# Editing a nanobody against an actinomycete NIPSNAP protein

The target was a NIPSNAP family protein from Actinomycetes, or possibly one domain of it.

Target sequence: MFYEIRRENGFPGKGDDLARSMADQVIPVHEANGMTVLGSFRIPDEDAVVWIRRFTSVAEKVEILEAVHESAEWQGIEEAVAGVVKNSETTRLEALPGSALQ

The site combined a helical surface, including V62, L65, E66, H69, E70, W74 and E78, with strand residues such as E4, R6, R53 and T90. The binder was a 124-residue nanobody, numbered sequentially rather than by an antibody scheme.

Starting nanobody: QVQLQESGGGLVQAGESLRLSCAASGGTLSIFAMGWFRQAPGKEREFVASIFWSSGRTYAMDFVKGRFTISRDNSKNTLYLQMNSLKPEDTAVYYCAAEDDWFFPWRAEGPNYWGQGTQVTVSS

This is the structural model for those sequences.
Amino acid sequence: MFYEIRRENGFPGKGDDLARSMADQVIPVHEANGMTVLGSFRIPDEDAVVWIRRFTSVAEKVEILEAVHESAEWQGIEEAVAGVVKNSETTRLEALPGSALQ
Amino acid sequence: QVQLQESGGGLVQAGESLRLSCAASGGTLSIFAMGWFRQAPGKEREFVASIFWSSGRTYAMDFVKGRFTISRDNSKNTLYLQMNSLKPEDTAVYYCAAEDDWFFPWRAEGPNYWGQGTQVTVSS
Repeated sequence: MFYEIRRENGFPGKGDDLARSMADQVIPVHEANGMTVLGSFRIPDEDAVVWIRRFTSVAEKVEILEAVHESAEWQGIEEAVAGVVKNSETTRLEALPGSALQ
Repeated sequence: QVQLQESGGGLVQAGESLRLSCAASGGTLSIFAMGWFRQAPGKEREFVASIFWSSGRTYAMDFVKGRFTISRDNSKNTLYLQMNSLKPEDTAVYYCAAEDDWFFPWRAEGPNYWGQGTQVTVSS
């Protein structure tokens, strides 16, 4: 089991559009395809969103991402998302002993 | 980290075939997709084709459909691009790419790992 913190960097001036797209479209599509999303956050002074994901294994992550990319829901929003997300950064995390997220 | 090494490029005549290979090494268990991009002189890098690593399902641009075939050998961690009926407009540096967290398979900003490129030159 591992976690990821992922930052979506939006195009300049697109922070509000990015936040709406992430909350209303991107994250729900990922959750509908089996992803466990623990939280999502707007960074107040940037055109950026951070979200935290949990996976039981690397194989599960690969299966979920394949399912998202093949879904009609993703294909229907893909161009709109491409207009607000410039690039992304992902960091793998493991829970510390005593963390509320295990 | 994932490392990618392309091979198989070269100079060929129009109408001929060429097969590109891309060997992946390092932390390859996280890869869910691999693909090919190309860049002609003075142009932006453009998507050619990709393959989902576990399922083998493919995604390719219309301009190469029927001429290029993407495939992989999971046991060798190797991606292939079979290029048939080559045209002078296919002349480009071809790049192998791998993705462990891709939003946009058709967009060069997505892949986290890139090879050095292999030159394909098609003379008329």

Initially, its CDR1 and CDR2 loops lay along the target's V62–E70 stretch, while CDR3 reached both strands and helices. All structures and binding outcomes here were predicted by computation, not measured. Each trial was compared with the parent, the best design up to that point.

## Trial 1: R57→S

R57→S in CDR2 was predicted to weaken binding. The arginine had lain against target E70 and formed a salt bridge with it, which a short, neutral serine could not do. The variant could not be placed reliably, leaving its contacts unknown.

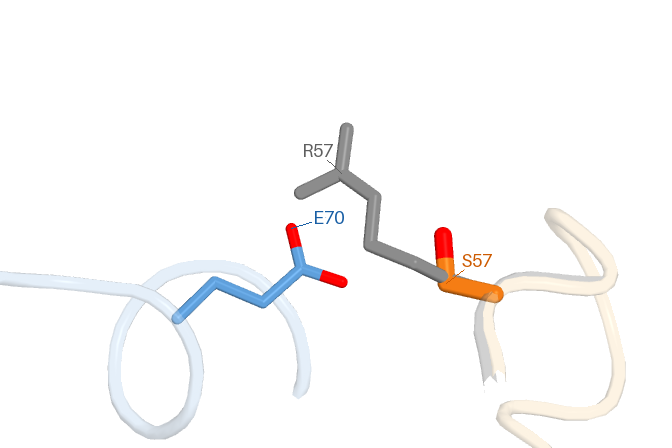
R57→S overlaid on the parent's pose, with the old side chain gray, the new one orange and target E70 blue. Throughout, dashed lines are the polar contacts of just the one model drawn; the text goes by what most predictions agree on, which may be fewer bonds.

## Trial 2: F52→T

F52→T in CDR2 left the ranking about level. The ring had rested on target E66, H69 and E70, whereas threonine only grazed E66. Binder R57 and R107 gained hydrogen bonds to the target backbone, perhaps offsetting the lost packing. The parent stayed.

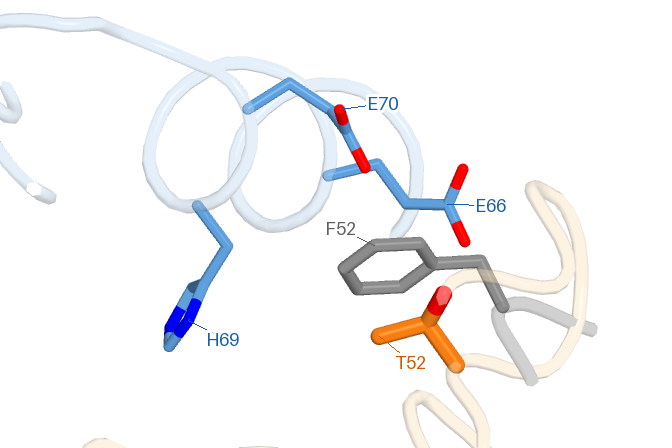
F52→T beside target E66, H69 and E70.

## Trial 3: F52→Y

With F52→Y, predicted binding was again essentially unchanged. Tyrosine stayed against target H69 and hydrogen-bonded to it, but gave up the packing with E66 and E70. Position 52 seemed tolerant, and phenylalanine was retained.

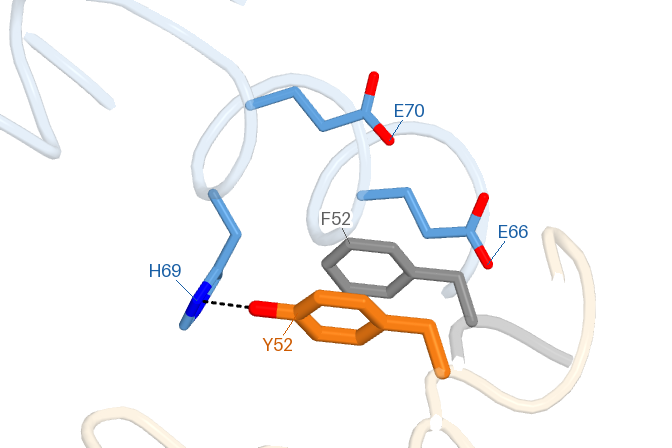
F52→Y with target E66, H69 and E70.

## Trial 4: S54→L

S54→L in CDR2 ranked better. Serine had offered a backbone hydrogen bond to target E66. Leucine kept that bond and added packing against V62, E63 and E66, probably helping by covering the valine and the nonpolar stems of the glutamates. Although binder W106 lost its hydrogen bond to E78, this variant became the parent.

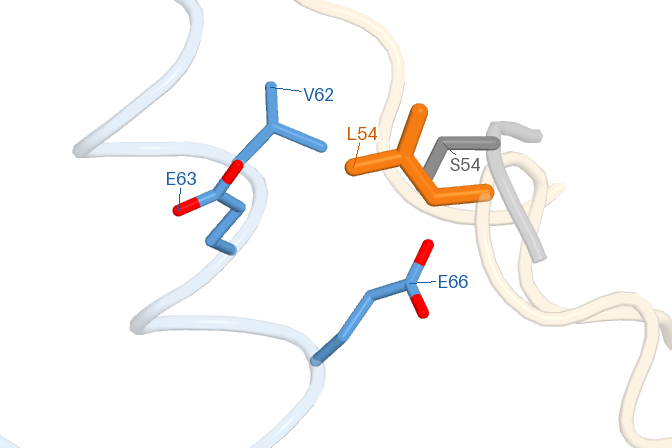
S54→L next to target V62, E63 and E66.

## Trial 5: L54→F + Y59→S + D101→L

L54→F + Y59→S + D101→L came out behind in the prediction. In CDR2, L54 had covered the helix and Y59 had only brushed it. In CDR3, D101 had formed salt bridges with target R6, R53 and K61 and a hydrogen bond with T90. Leucine could supply none of these, a plausible cost, but the variant had no dependable pose and the edits could not be separated.

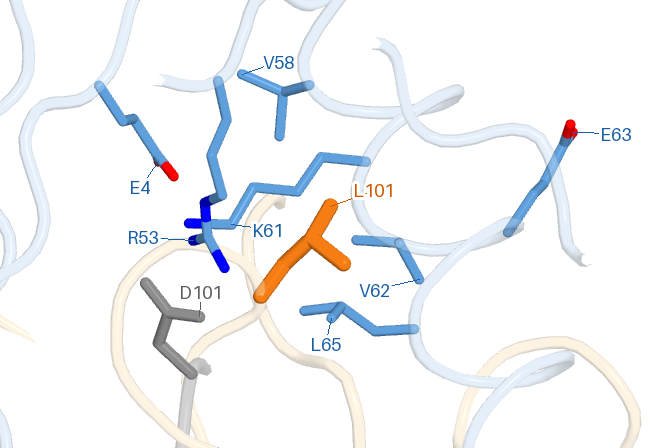
D101→L overlaid on the parent's pose, near target E4, R53, K61 and L65.

## Trial 6: L29→I + S30→I

The CDR1 pair L29→I + S30→I ranked lower. Both original residues had skimmed target V58 and V62. I30 settled against V58, but I29 made no lasting contact, and binder F32 lost V62. The branched side chains may have shifted the loop, though neither could be blamed individually.

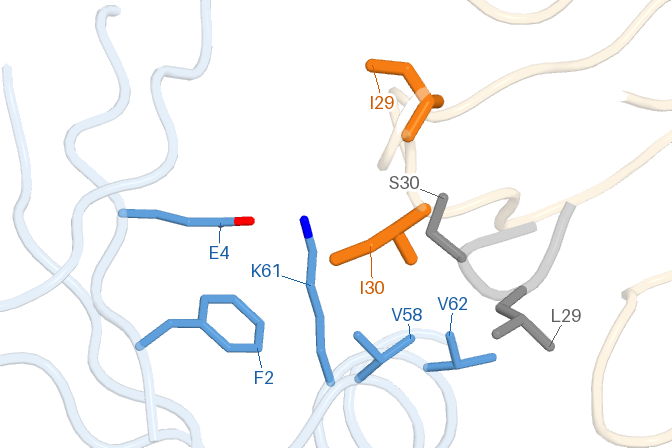
L29→I + S30→I near target V58, K61 and V62.

## Trial 7: R57→S

R57→S, now on the parent carrying L54, again gave weaker predicted binding. This time serine was seen hydrogen-bonding to target E70. That apparently could not replace the charge pairing and packing of the longer arginine.

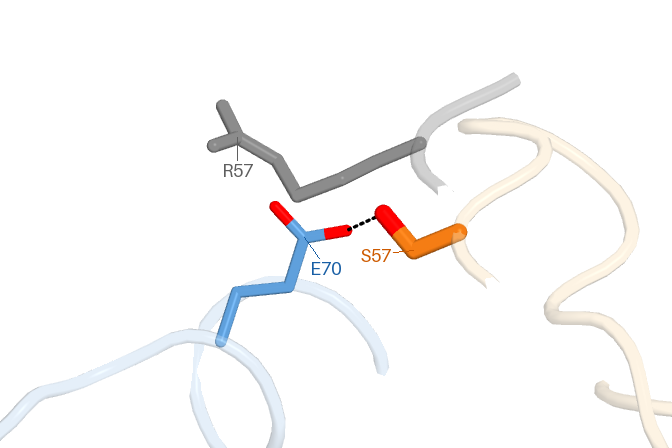
R57→S facing target E70.

## Trial 8: Y59→N + F104→H

Y59→N + F104→H ranked worse. Position 59 went from marginal contact to nothing persistent. In CDR3, F104 had nestled against target E78, V81 and A82, while histidine only brushed W74 and E78. A smaller, more polar ring probably suited this largely nonpolar patch less well, although that edit was not tested alone.

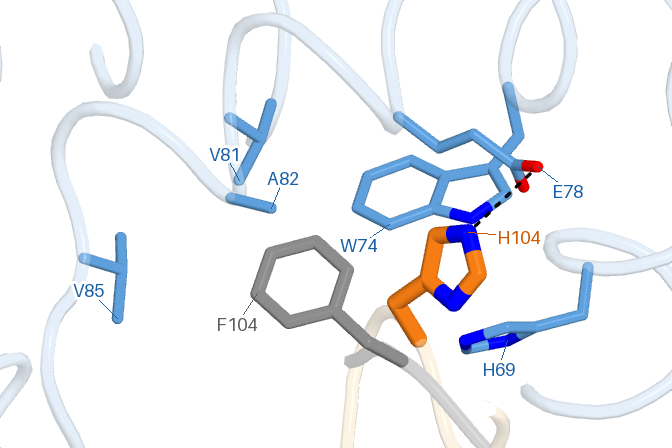
F104→H among target W74, E78, V81 and A82.

## Trial 9: I31→L + D101→Y

I31→L + D101→Y was predicted to weaken binding. CDR1 position 31 remained at the edge of target V62. Y101 kept the backbone hydrogen bond to R6, lay against R6, H30 and L65, and hydrogen-bonded to H30, but the aspartate's salt bridges were gone. Their loss looked the likelier cause.

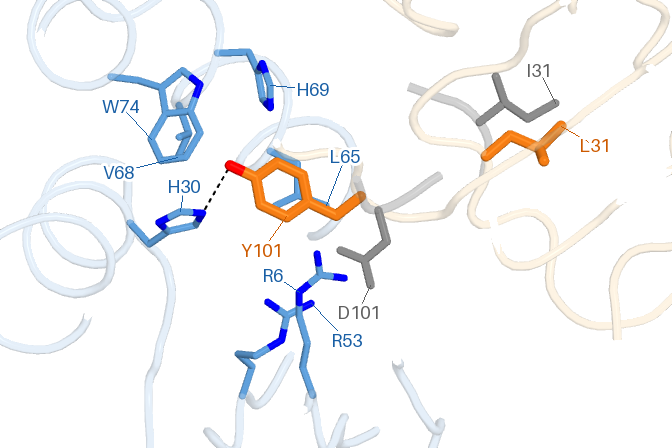
I31→L + D101→Y, with target R6, H30, R53 and L65.

## Trial 10: F32→Y

Predicted binding was weaker with F32→Y in CDR1. Phenylalanine had fitted against target V62, L65, E66 and H69. The added hydroxyl may have been hard to accommodate there, but the modeled placement was too uncertain to show why.

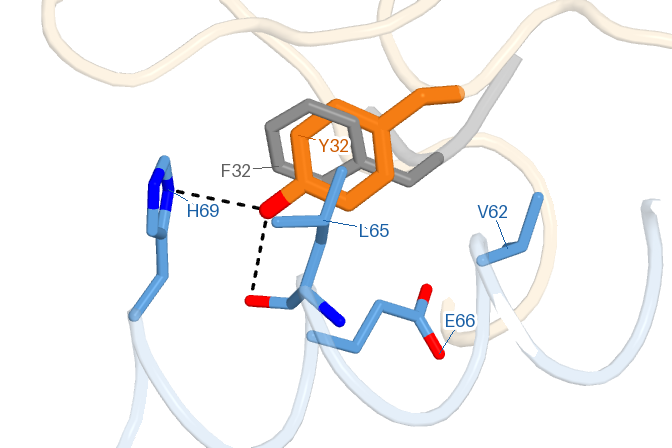
F32→Y with target V62, L65, E66 and H69.

## Trial 11: R57→G

R57→G also ranked below the parent. Glycine lost both the salt bridge and the packing with target E70, and made no stable contact in their place. Together with the serine results, this suggested a preference for a long, positive side chain.

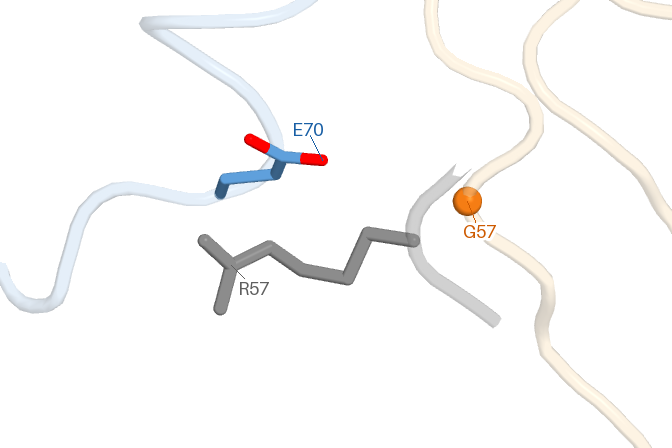
R57→G opposite target E70.

## Trial 12: P105→R

P105→R in CDR3 came out behind in the prediction. Proline had rested against target H69. A long, charged residue may have suited that contact poorly, but without a trustworthy pose this remained conjecture.

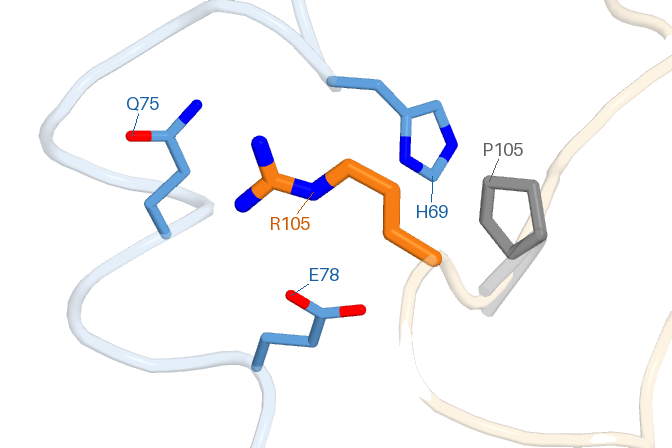
P105→R overlaid on the parent's pose, near target H69, Q75 and E78.

## Trial 13: D101→Y

D101→Y on its own ranked worse. Tyrosine merely leaned on target R6, without the salt bridges to R6, R53 and K61 or the hydrogen bond to T90. This isolated the substitution and suggested that a carboxylate suited the basic cluster, despite the like charge of target E4 nearby.

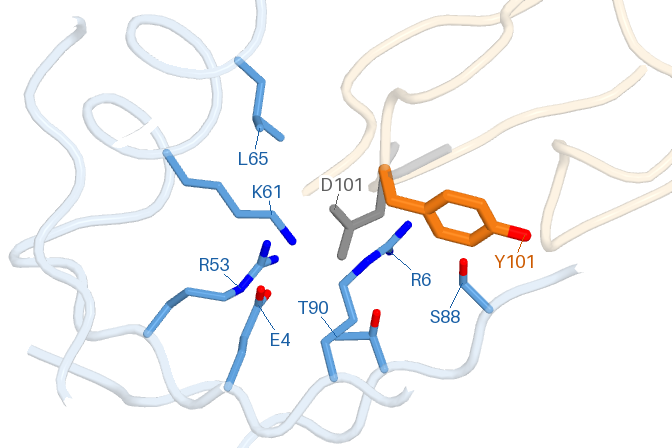
D101→Y among target E4, R6, R53, K61 and T90.

## Trial 14: F32→L + W102→G

F32→L + W102→G was predicted to strengthen binding. L32 kept target L65 and E66 but let go of V62 and H69. In CDR3, W102 had lain against V85, N87 and S88, whereas glycine made a backbone hydrogen bond to H69. Binder D101 also lost its salt bridge to R53.

The contacts did not readily explain the gain. Less bulk or a more flexible loop may have eased the fit, but neither edit was isolated. Both were carried forward.

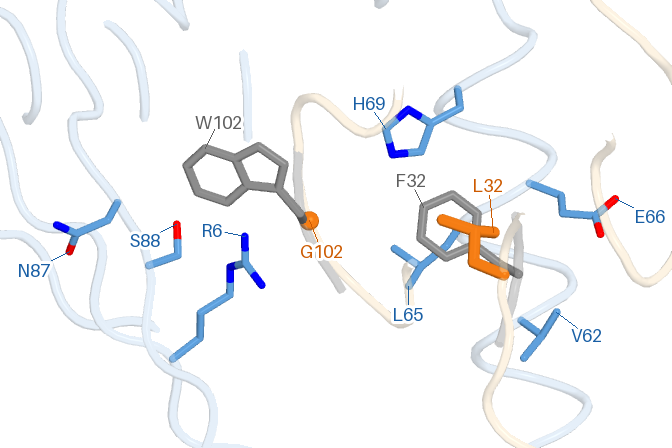
F32→L + W102→G, with target L65, E66, H69, N87 and S88.

## Trial 15: P105→L

P105→L ranked higher and joined the parent. Leucine rested on target H69 as proline had, while binder L54 lost its backbone hydrogen bond to E66, so the contacts offered no clear explanation. Since arginine had fared worse here on an earlier parent, a nonpolar side chain seemed more likely to matter than simply removing proline.

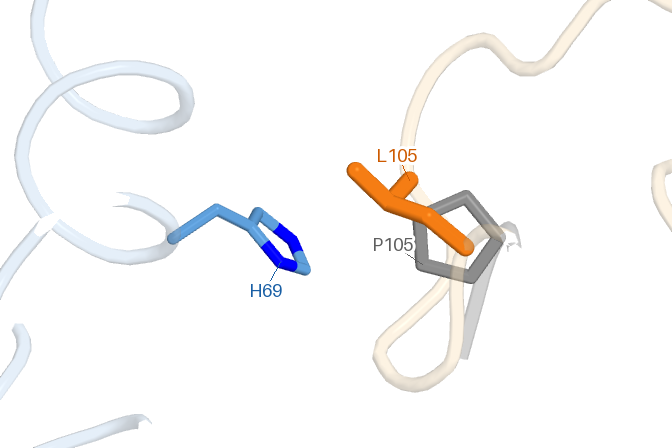
P105→L against target H69.

## Trial 16: F52→L

F52→L made little difference to predicted binding. Leucine covered target E66, H69 and E70 as the ring had. Binder W53 and L54 gained backbone hydrogen bonds to E66, while L54 lost E63 and binder F103 lost V81. The edit was not adopted at this point.

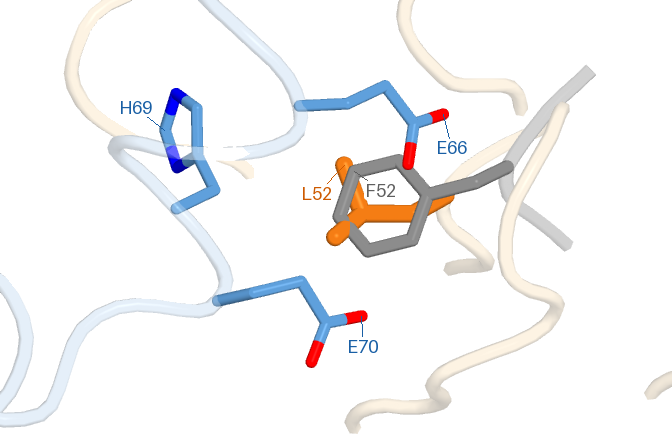
F52→L alongside target E66, H69 and E70.

## Trial 17: L54→S + R57→K + G102→E

L54→S + R57→K + G102→E ranked lower. S54 kept target V62 but lost E63, and K57 preserved the salt bridge to E70. E102 retained the backbone bond to H69 and formed salt bridges with R6, R53 and K61, but also approached the like-charged E4. That repulsion, or reversal of the favorable edit at 54, may have outweighed the new charge pairs. The trial could not distinguish the three edits.

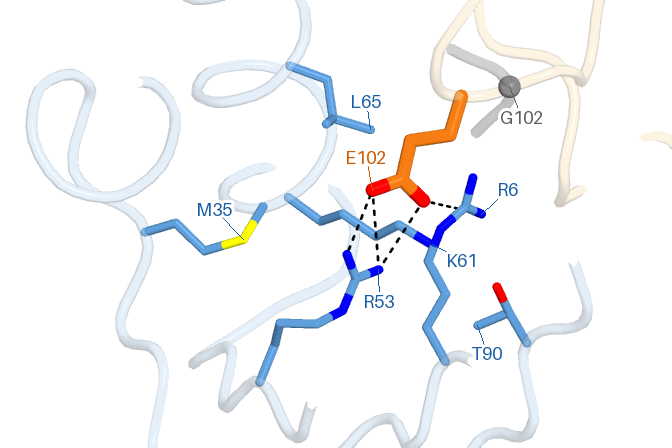
G102→E near target R6, R53, K61 and L65.

## Trial 18: F52→L + D100→E + F103→L

F52→L + D100→E + F103→L came out ahead in the prediction, and all three entered the parent. L52 behaved as before, again accompanied by CDR2 backbone bonds to target E66. In CDR3, D100 had grazed L65, and E100 only brushed K61 and L65. F103 had reached widely, touching R6, E8, V26, W51, W74, V81 and V85, whereas leucine kept just W74 and V85.

Because F52→L alone had been neutral, the gain probably involved the CDR3 edits or the combination. Leucine may have fitted the pocket more comfortably, though the contacts did not establish this.

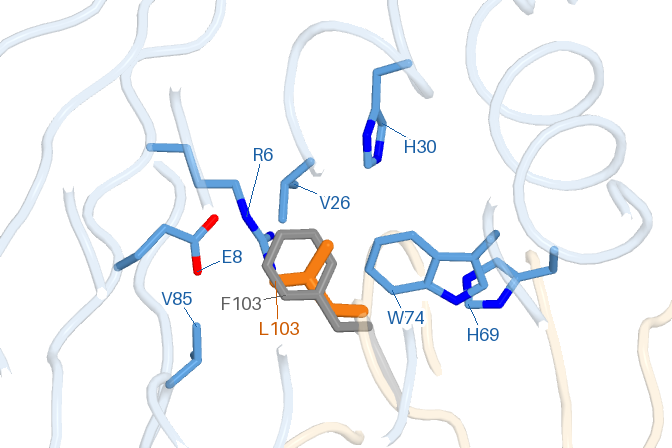
F103→L among target R6, E8, V26, W74 and V85.

## Trial 19: L54→V + D101→F

With L54→V + D101→F, predicted binding was far weaker. The shorter valine held on to target E66 but no longer reached V62. F101 lay against E4, K61 and T90 and kept the backbone bond to R6, but lost the salt bridges to R6 and K61 and the hydrogen bond to T90. Both changes echoed earlier setbacks, although their shares of this large drop were unknown.

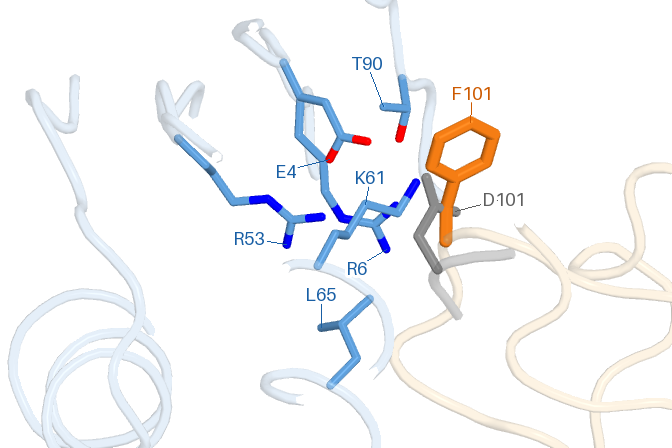
D101→F among target E4, R6, K61 and T90.

## The final design

The best design came from trial 18 and carried F32→L + F52→L + S54→L + D100→E + W102→G + F103→L + P105→L. It ranked far better than the start, with a confidently predicted interface.

Final nanobody: QVQLQESGGGLVQAGESLRLSCAASGGTLSILAMGWFRQAPGKEREFVASILWLSGRTYAMDFVKGRFTISRDNSKNTLYLQMNSLKPEDTAVYYCAAEEDGLFLWRAEGPNYWGQGTQVTVSS

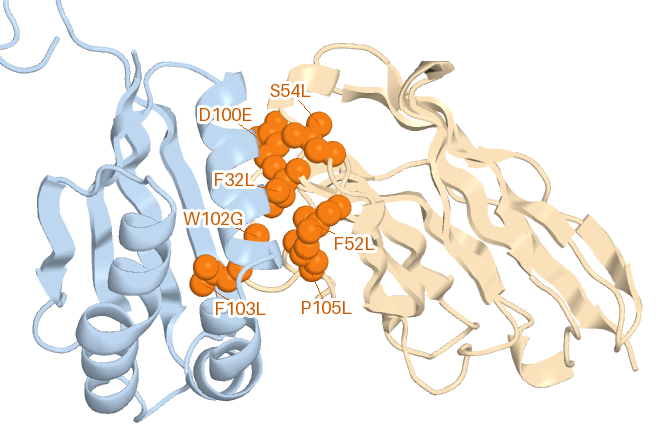
The final complex, with the target pale blue, the binder pale orange and side chains that differ from the start as orange spheres.

## What this target wants

The predictions favored two charged anchors on the binder: aspartate at 101, facing target R6 and K61, and arginine at 57, beside E70. In the final model, R57 lay against E70 and hydrogen-bonded to Q75, so its reach may have mattered as well as its charge.

Around these, the predictions favored moderate nonpolar side chains. Leucine at 54, over target V62 and E66, and at 105, against H69, each helped as a single edit. Leucines at 32, beside L65, and 103, beside W74 and V85, succeeded only within combinations, as did glycine at 102 and glutamate at 100. Position 52 tolerated varied side chains. Binder F104, W106 and R107 completed the interface along target E78 to K86, with F104 covering the nonpolar patch.

The changes to avoid, by these predictions, were hydrophobic or aromatic replacements for D101, small residues at 57, tyrosine at 32 and arginine at 105. Shortening L54 or making F104 polar also looked unfavorable, on less direct evidence. Extra bulk and extra contacts did not reliably improve the ranking.